Reshaping a minibinder against a PqqD family protein

The target was a PqqD family protein from Arenicella: MDTSKRYQQAPDCLLEDMDGDLLLYNPATATTLQLNGPSAIIWQLLNEQHSVAEIIAALQEAYPDQAAQIETDVLQAVSDFVAQSVIEVVPPEAVTSG

The starting design was a helical minibinder of 81 residues: SRYRRHRRYFKRVYRELKDAGLEDELEEFLTALGQFLAYRRRAREEGEEEEYSEELEELYEELMELMEELEEIIEEAEEQQ

Structure prediction before any mutation:
């Protein structure tokens, strides 16, 4: 995976708390996912401001005892979110208009 | 709103389906709930509540009917224990 890429949440996704888990729903694809706490944090951070590498580094700085696990978890989560169409790669034009 | 007053009920049904291992039923419930919530959000953002209200009522009623059916399925699954 190219961790220098930036991602943004797919448009119009909805996130709803369900008894400590989170429902993630994309109305464009009718995709539903259940996210645990760590996955929900990662998804919320994929908001076009930071690359995957920057997200990994920030989380490792905040939680150094889990640094290797964080890298693995973020890479897996990004891969899963792309496969489920709940995040999109940020095109270069959108980044420059920001 | 009606959803706000029933949120605990939705959370309870979610938990019961998950604990019972009823994965297909859980997916059906979460999809119906997501559709309702997404439509309600759109209605609020566009400020055309009257135009959307009939569709929201239909979705909400379908969601409530589904929840009643799921409660019966949960009870049957628990009795097999």
């Amino acid at each position: 995976m190219d961790t220098s890429k930036r991602y943004q949440q797919a448009p119009d996704c909805l996130l709803e708390d369900m008894d400590g888990d989170l429902l993630l729903y994309n109305p464009a694809t009718a995709t539903t996912l259940q996210l645990n706490g760590p996955s929900a944090i990662i998804w919320q951070l994929l908001n076009e401001q930071h690359s995957v590498a920057e997200i990994i580094a920030a989380l490792q700085e905040a939680y150094p005892d889990q640094a290797a696990q964080i890298e693995t978890d973020v890479l897996q989560a990004v891969s899963d979110f792309v496969a489920q169409s709940v995040i999109e790669v940020v095109p270069p034009e959108a980044v420059t208009s920001g | 709103s009606r959803y706000r007053r029933h949120r605990r009920y939705f959370k309870r049904v979610y938990r019961e389906l998950k604990d019972a291992g009823l994965e297909d039923e859980l997916e059906e419930f979460l999809t119906a709930l997501g559709q309702f919530l997404a439509y309600r959000r759109r209605a609020r953002e566009e400020g055309e509540e009257e135009e959307y209200s009939e569709e929201l009522e239909e979705l909400y009623e379908e969601l409530m009917e589904l929840m009643e059916e799921l409660e019966e399925i949960i009870e049957e699954a628990e009795e097999q224990q």

The site lay mostly on the target's strands. There L14, M18, L23 and Y25 offered hydrophobic surface, T32 and Q34 offered hydrogen bonds, and E16, D17, D19 and D21 formed an acidic stretch. The binder's first helix met the acids with tyrosines, lysines and arginines, while its second helix covered much of the hydrophobic surface.

All structures and binding changes here came from computer predictions of the interface, and none was measured. Each mutant was made from, and compared with, the best design so far, which we will call the template.

The first mutant combined Y14R and E27D. The binder's Y14 had rested against target M18, D21 and Q34, hydrogen bonding to the latter two, while E27 had only grazed target T32. The pair was predicted to destabilize the complex. The mutant could not be placed reliably, so its contacts were unknown. Arginine might seem suited to an acidic surface, but perhaps it could not replace the packing of an aromatic ring.

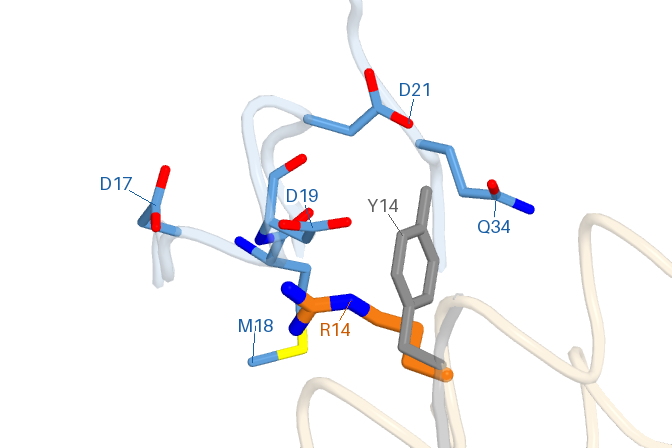
Y14R is laid onto the earlier pose near target D17, M18, D19, D21 and Q34, with the old side chain gray, the new one orange and the target's residues blue. These views use one predicted model apiece and draw its polar contacts as dashes; the discussion ignores those that don't recur across predictions.

Next came T31N and R42K, both in the second helix. T31 had brushed target Y25 and T32, and R42 had no steady partner. This was computed to be favorable, and the mutant became the template. N31 hydrogen bonded to the backbone of target A30, while K42 stayed out of contact. The asparagine's amide may have reached a partner that threonine could not, though the substitutions were not tested separately.

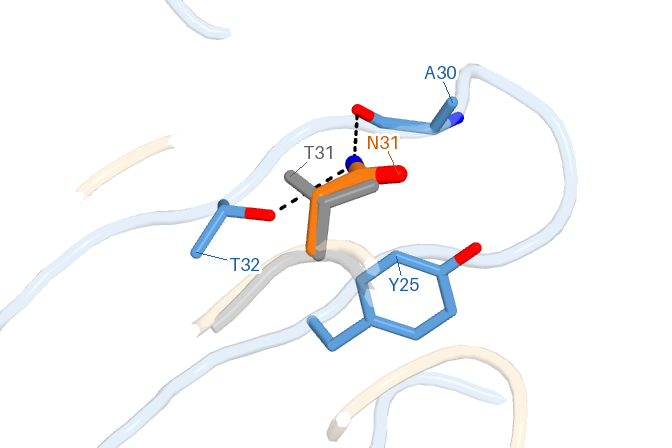
T31N is shown with target Y25, A30 and T32.

E27Q was then paired with G34M. E27 now had no lasting contact, and G34 had scarcely reached target L23 and Y25. The substitutions were predicted to improve binding, and both were kept. M34 spread across target L14, E16, L23 and Y25, and Q27 hydrogen bonded to the backbone of target T32. Methionine plausibly filled space that glycine had left empty, and it also suits a helix better. The gains apparently outweighed several lost contacts, including the salt bridge from K11 to target D17.

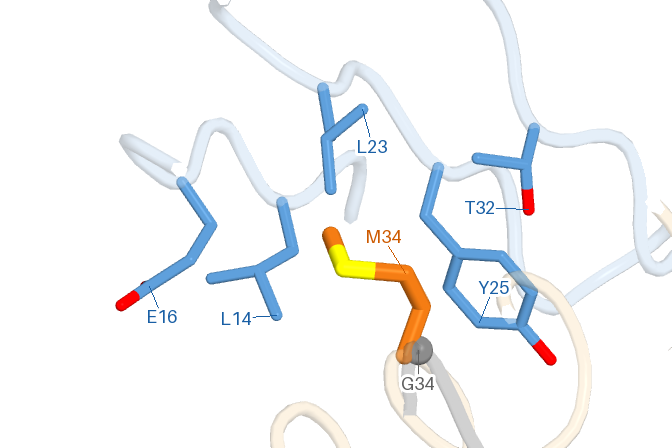
G34M appears among target L14, E16, L23, Y25 and T32.

In the first helix, Y3N and K11N replaced a tyrosine hydrogen bonded to target E16 and a lysine lying against target M18. The computed effect was unfavorable, so the template stayed. N11 reached target D19 and bonded to its backbone, but N3 held no steady contact. The new bond probably did not repay the loss of the tyrosine and of a positive charge near the acids.

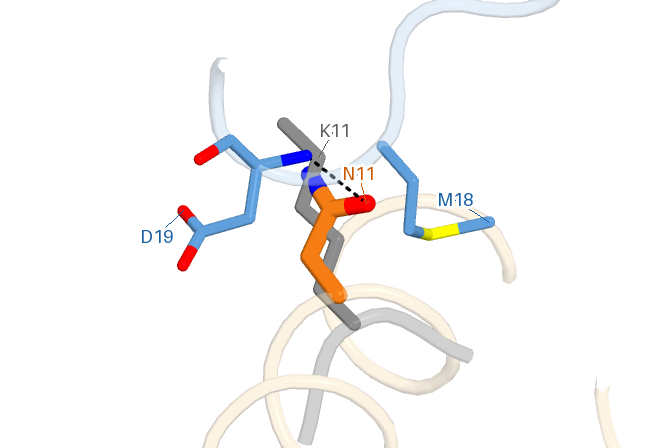
K11N is drawn beside target M18 and D19.

Another mutant carried N31S and R41M. In the template, N31 hydrogen bonded to target T32, and R41 leaned on target L14. Together they were predicted to destabilize the complex severely. No trustworthy pose emerged, so any explanation was tentative: serine may have been too short for the bond, and methionine lacked arginine's charge near target D12.

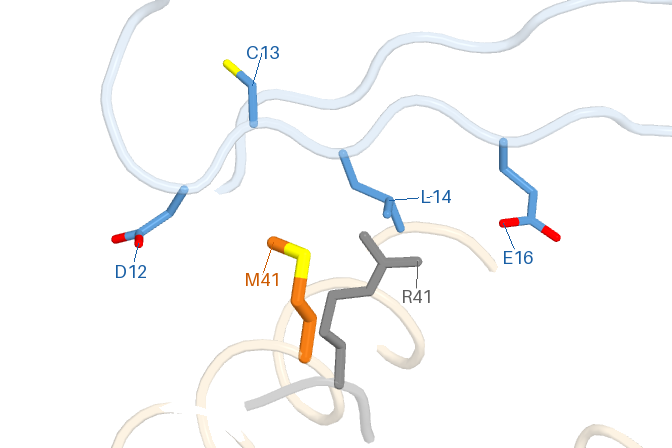
R41M is shown with target D12, C13, L14 and E16.

K11R and N31H altered the lysine on target M18 and the asparagine bonded to target T32. This combination was predicted to impair binding. R11 lay against target M18 and D19, but H31 only skimmed target A30. Y14 and Q27 also lost their hydrogen bonds to target Q34 and T32, respectively. Despite some added packing elsewhere, the bulkier histidine may have unsettled this polar patch.

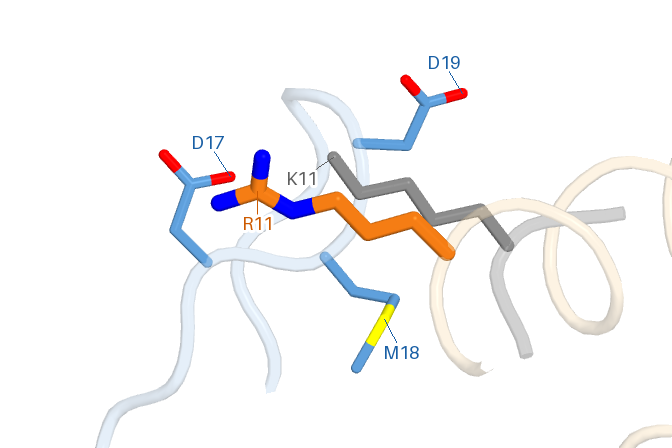
K11R appears near target D17, M18 and D19.

Two glutamines changed in Q27S and Q35M. Q27 had bonded to the backbone of target T32, whereas Q35 had made only glancing contact with target Y25. The result was computed to be unfavorable. S27 lost touch with the target, M35 engaged the tyrosine no better, and Y14 and L30 lost interactions with target Q34. Shortening residue 27 seemed to cost a bond with nothing gained in return.

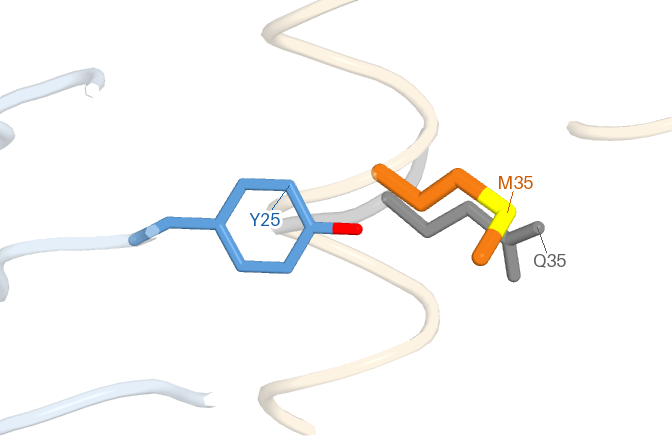
Q35M is drawn next to target Y25.

N31G and M34H followed. N31 had bonded to target T32, and M34 had covered target L14, E16, L23 and Y25. Binding was predicted to be greatly impaired, and the mutant had no dependable placement. A rigid, polar histidine was probably a poor substitute for flexible methionine on this largely hydrophobic patch, while glycine removed an amide and may have loosened the helix.

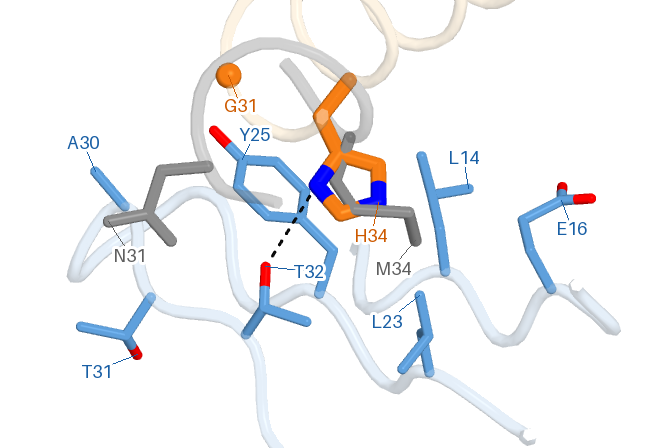
M34H and N31G are shown with target L14, E16, L23, Y25, A30, T31 and T32.

With K11H and L37A, the residues replaced had rested on target M18 and E16, respectively. These substitutions were predicted to destabilize the complex. H11 touched target M18 and D19 and bonded to the latter's backbone, while A37 merely brushed target L14. As with asparagine at position 11, a backbone bond may have been too little compensation, here for reduced charge and lost leucine packing.

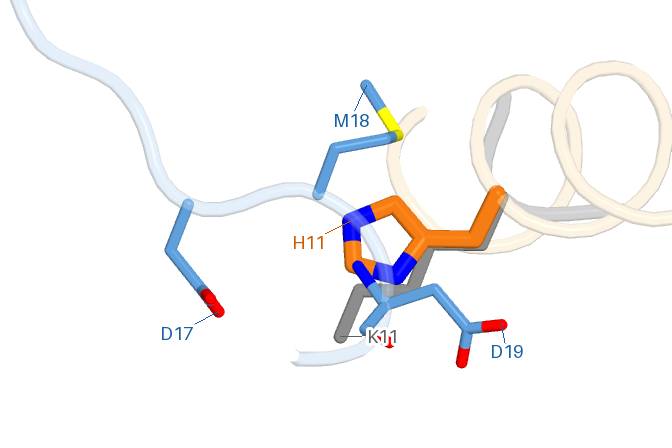
K11H appears alongside target D17, M18 and D19.

L26F and L33V changed two leucines at the margin of the interface, which had lightly touched target Q34 and M18, respectively. The pair was computed to be strongly unfavorable. F26 made no steady contact, and V33 remained marginal. Elsewhere, Y14 and K18 lost hydrogen bonds to target Q34, and Q27 lost its bond to target T32. The leucines may have helped position the helices, so that changing their shapes disturbed other contacts.

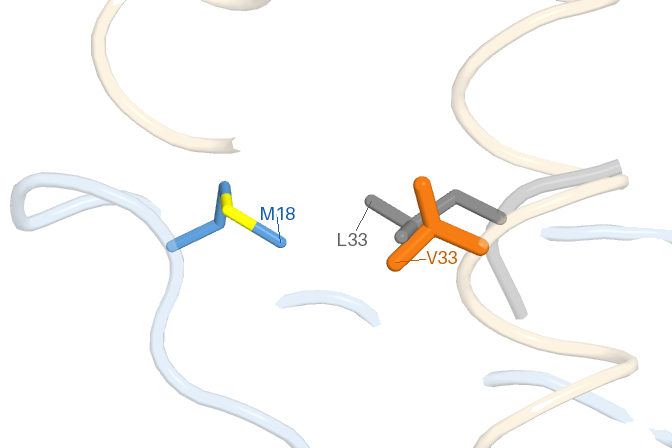
L33V is drawn with target M18.

Then came L30A and A38N. L30 had sat against target L23, T32 and Q34, and A38 against target Y25. This mutant was predicted to stabilize the complex and became the template. A30 kept only the contact with target L23, and N38 stayed on target Y25. Y14 now reached target L23 too, although K18 lost its bond to target Q34. A smaller residue at position 30 may have made room for Y14 to settle, but the asparagine could also have contributed.

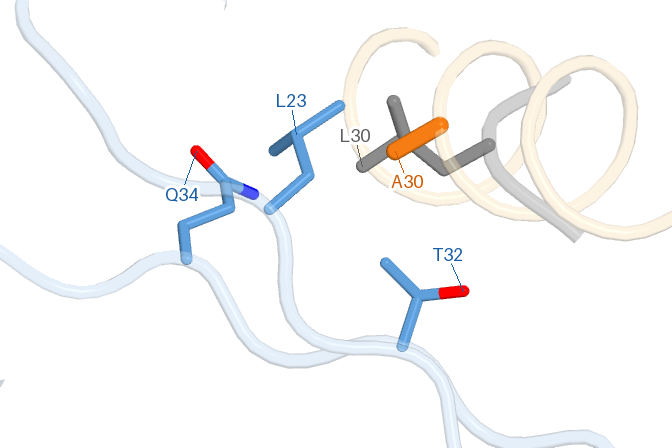
L30A is shown with target L23, T32 and Q34.

K11E was tried with L26W. In this template K11 lay on target M18 and formed a salt bridge with target D17, while L26 contacted target Q34. A large destabilization of the complex was predicted. The pose was too uncertain to assign contacts, but glutamate among acids would be expected to cause repulsion, and tryptophan may have been too bulky.

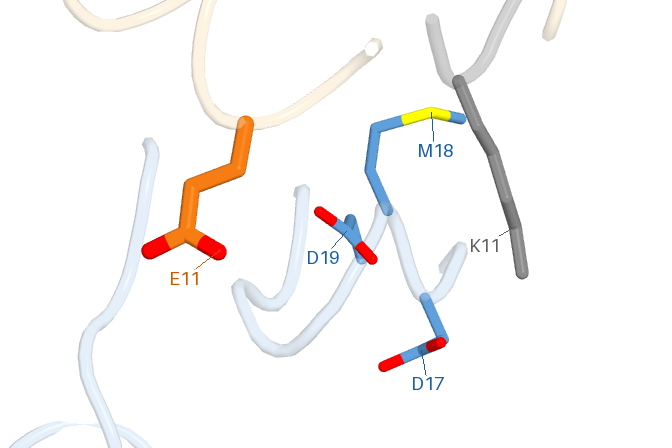
K11E is laid onto the earlier pose near target D17, M18 and D19.

E49D lay in a binder loop and Y60F in the third helix, and neither original residue had steadily touched the target. The changes were computed to be favorable, and both were carried forward. Neither new residue made a steady contact either, so the interface did not explain the gain.

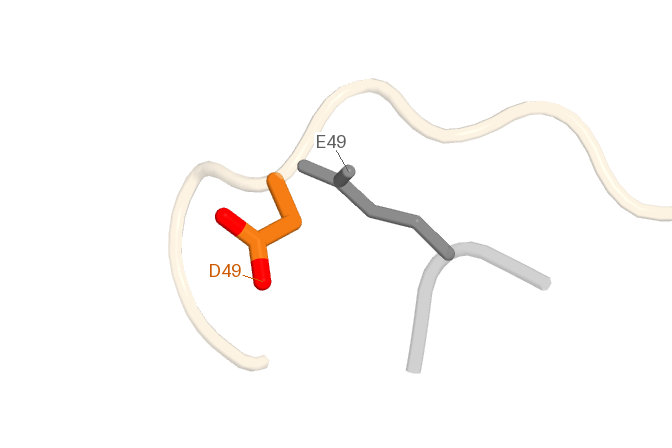
E49D is shown with the old binder laid onto the new pose and no target residue close enough to draw.

K11E returned, this time with A30F. K11 had again contacted target D17 and M18, and A30 had touched target L23. The mutant was predicted to impair binding sharply. E11 still packed against the target, but it put a negative charge close to target D17 and D19. F30 covered target L23, T32 and Q34, while Y14 lost target L23 and Q27 lost a bond to target Q34. Repulsion and crowding were both plausible causes.

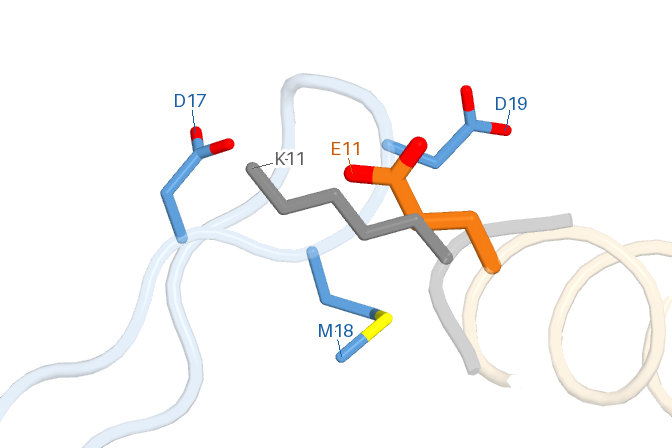
K11E appears with target D17, M18 and D19.

R7I and L26F replaced an arginine salt bridged to target E16 and the leucine resting on target Q34. The calculation came out unfavorable. F26 kept the leucine's contact, but I7 had none, and K11 moved its salt bridge from target D17 to E16. Y3 and Q27 lost hydrogen bonds to target E16 and Q34, respectively. The lysine's shift apparently could not cover those losses.

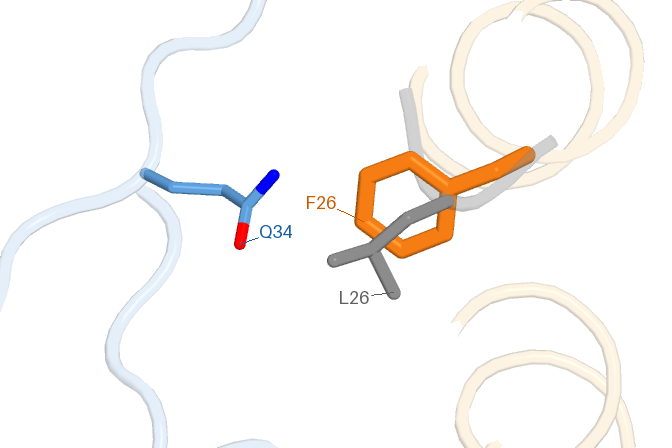
L26F is drawn beside target Q34.

In R15A and Q35E, the arginine had been in faint contact with target D19 and the glutamine had lain against target Y25. Predicted binding was essentially unchanged, and the template was retained. A15 and E35 contacted the same partners. K18 gained a salt bridge and a backbone hydrogen bond with target D19, while K11 lost its bridge to target D17, so gains and losses may have cancelled.

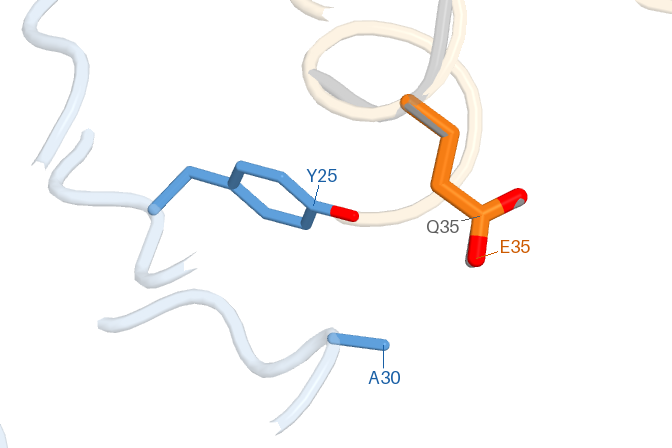
Q35E is shown near target Y25 and A30.

D19R was combined with A30S. The binder's own D19 had no steady contact, and its A30 had rested on target L23. These substitutions were predicted to improve binding and were kept. S30 preserved that packing and added a hydrogen bond to target Q34. Y14 gained packing against target Q34 and K18 engaged target D19, although K11, L26 and L33 each gave up an interaction. Serine seemed to supply a hydroxyl with little added bulk. R19 had no steady partner, but its positive charge may have suited the acidic target from a distance.

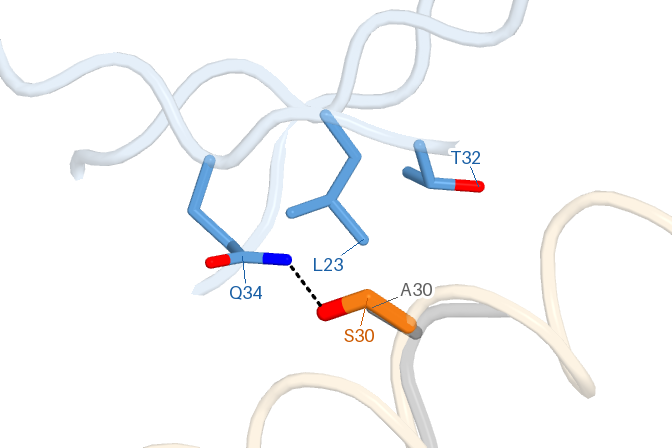
A30S appears with target L23, T32 and Q34.

That mutant was the best design overall: SRYRRHRRYFKRVYRELKRAGLEDELQEFSNALMQFLNYRRKAREEGEDEEYSEELEELFEELMELMEELEEIIEEAEEQQ

It differed from the start by D19R, E27Q, L30S, T31N, G34M, A38N, R42K, E49D and Y60F. Its interface was modelled with confidence, and together the substitutions were predicted to improve binding greatly.

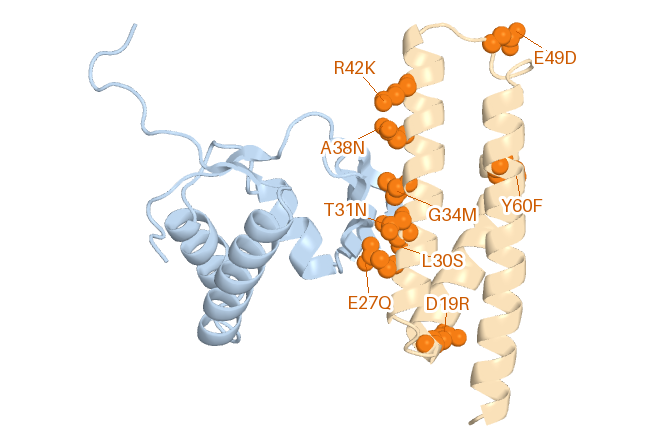
The whole final complex is shown with the target pale blue, the binder pale orange and the side chains that differ from the start as orange spheres.

So what did this target want from a binder? The predictions favored an interface built around Y14, packed against target M18 and L23 and bonded to target D21, and a flexible, hydrophobic M34 across target L14, L23 and Y25. They favored a small residue at binder position 30, with amides at 27 and 31 to hydrogen bond to target T32 and Q34. Along the acidic stretch, they favored keeping Y3 and positive side chains such as R7, K11 and K18, although R15 appeared dispensable. The binder's L37, N38 and R41 extended the packing over target E16, Y25 and L14.

The predictions went against mutants with an acid at position 11, arginine at 14, an aromatic ring at 26 or 30, or histidine at 34, and against every mutant that gave up K11 or N31. Because the substitutions always came in pairs, each of these preferences remained an inference about predicted binding.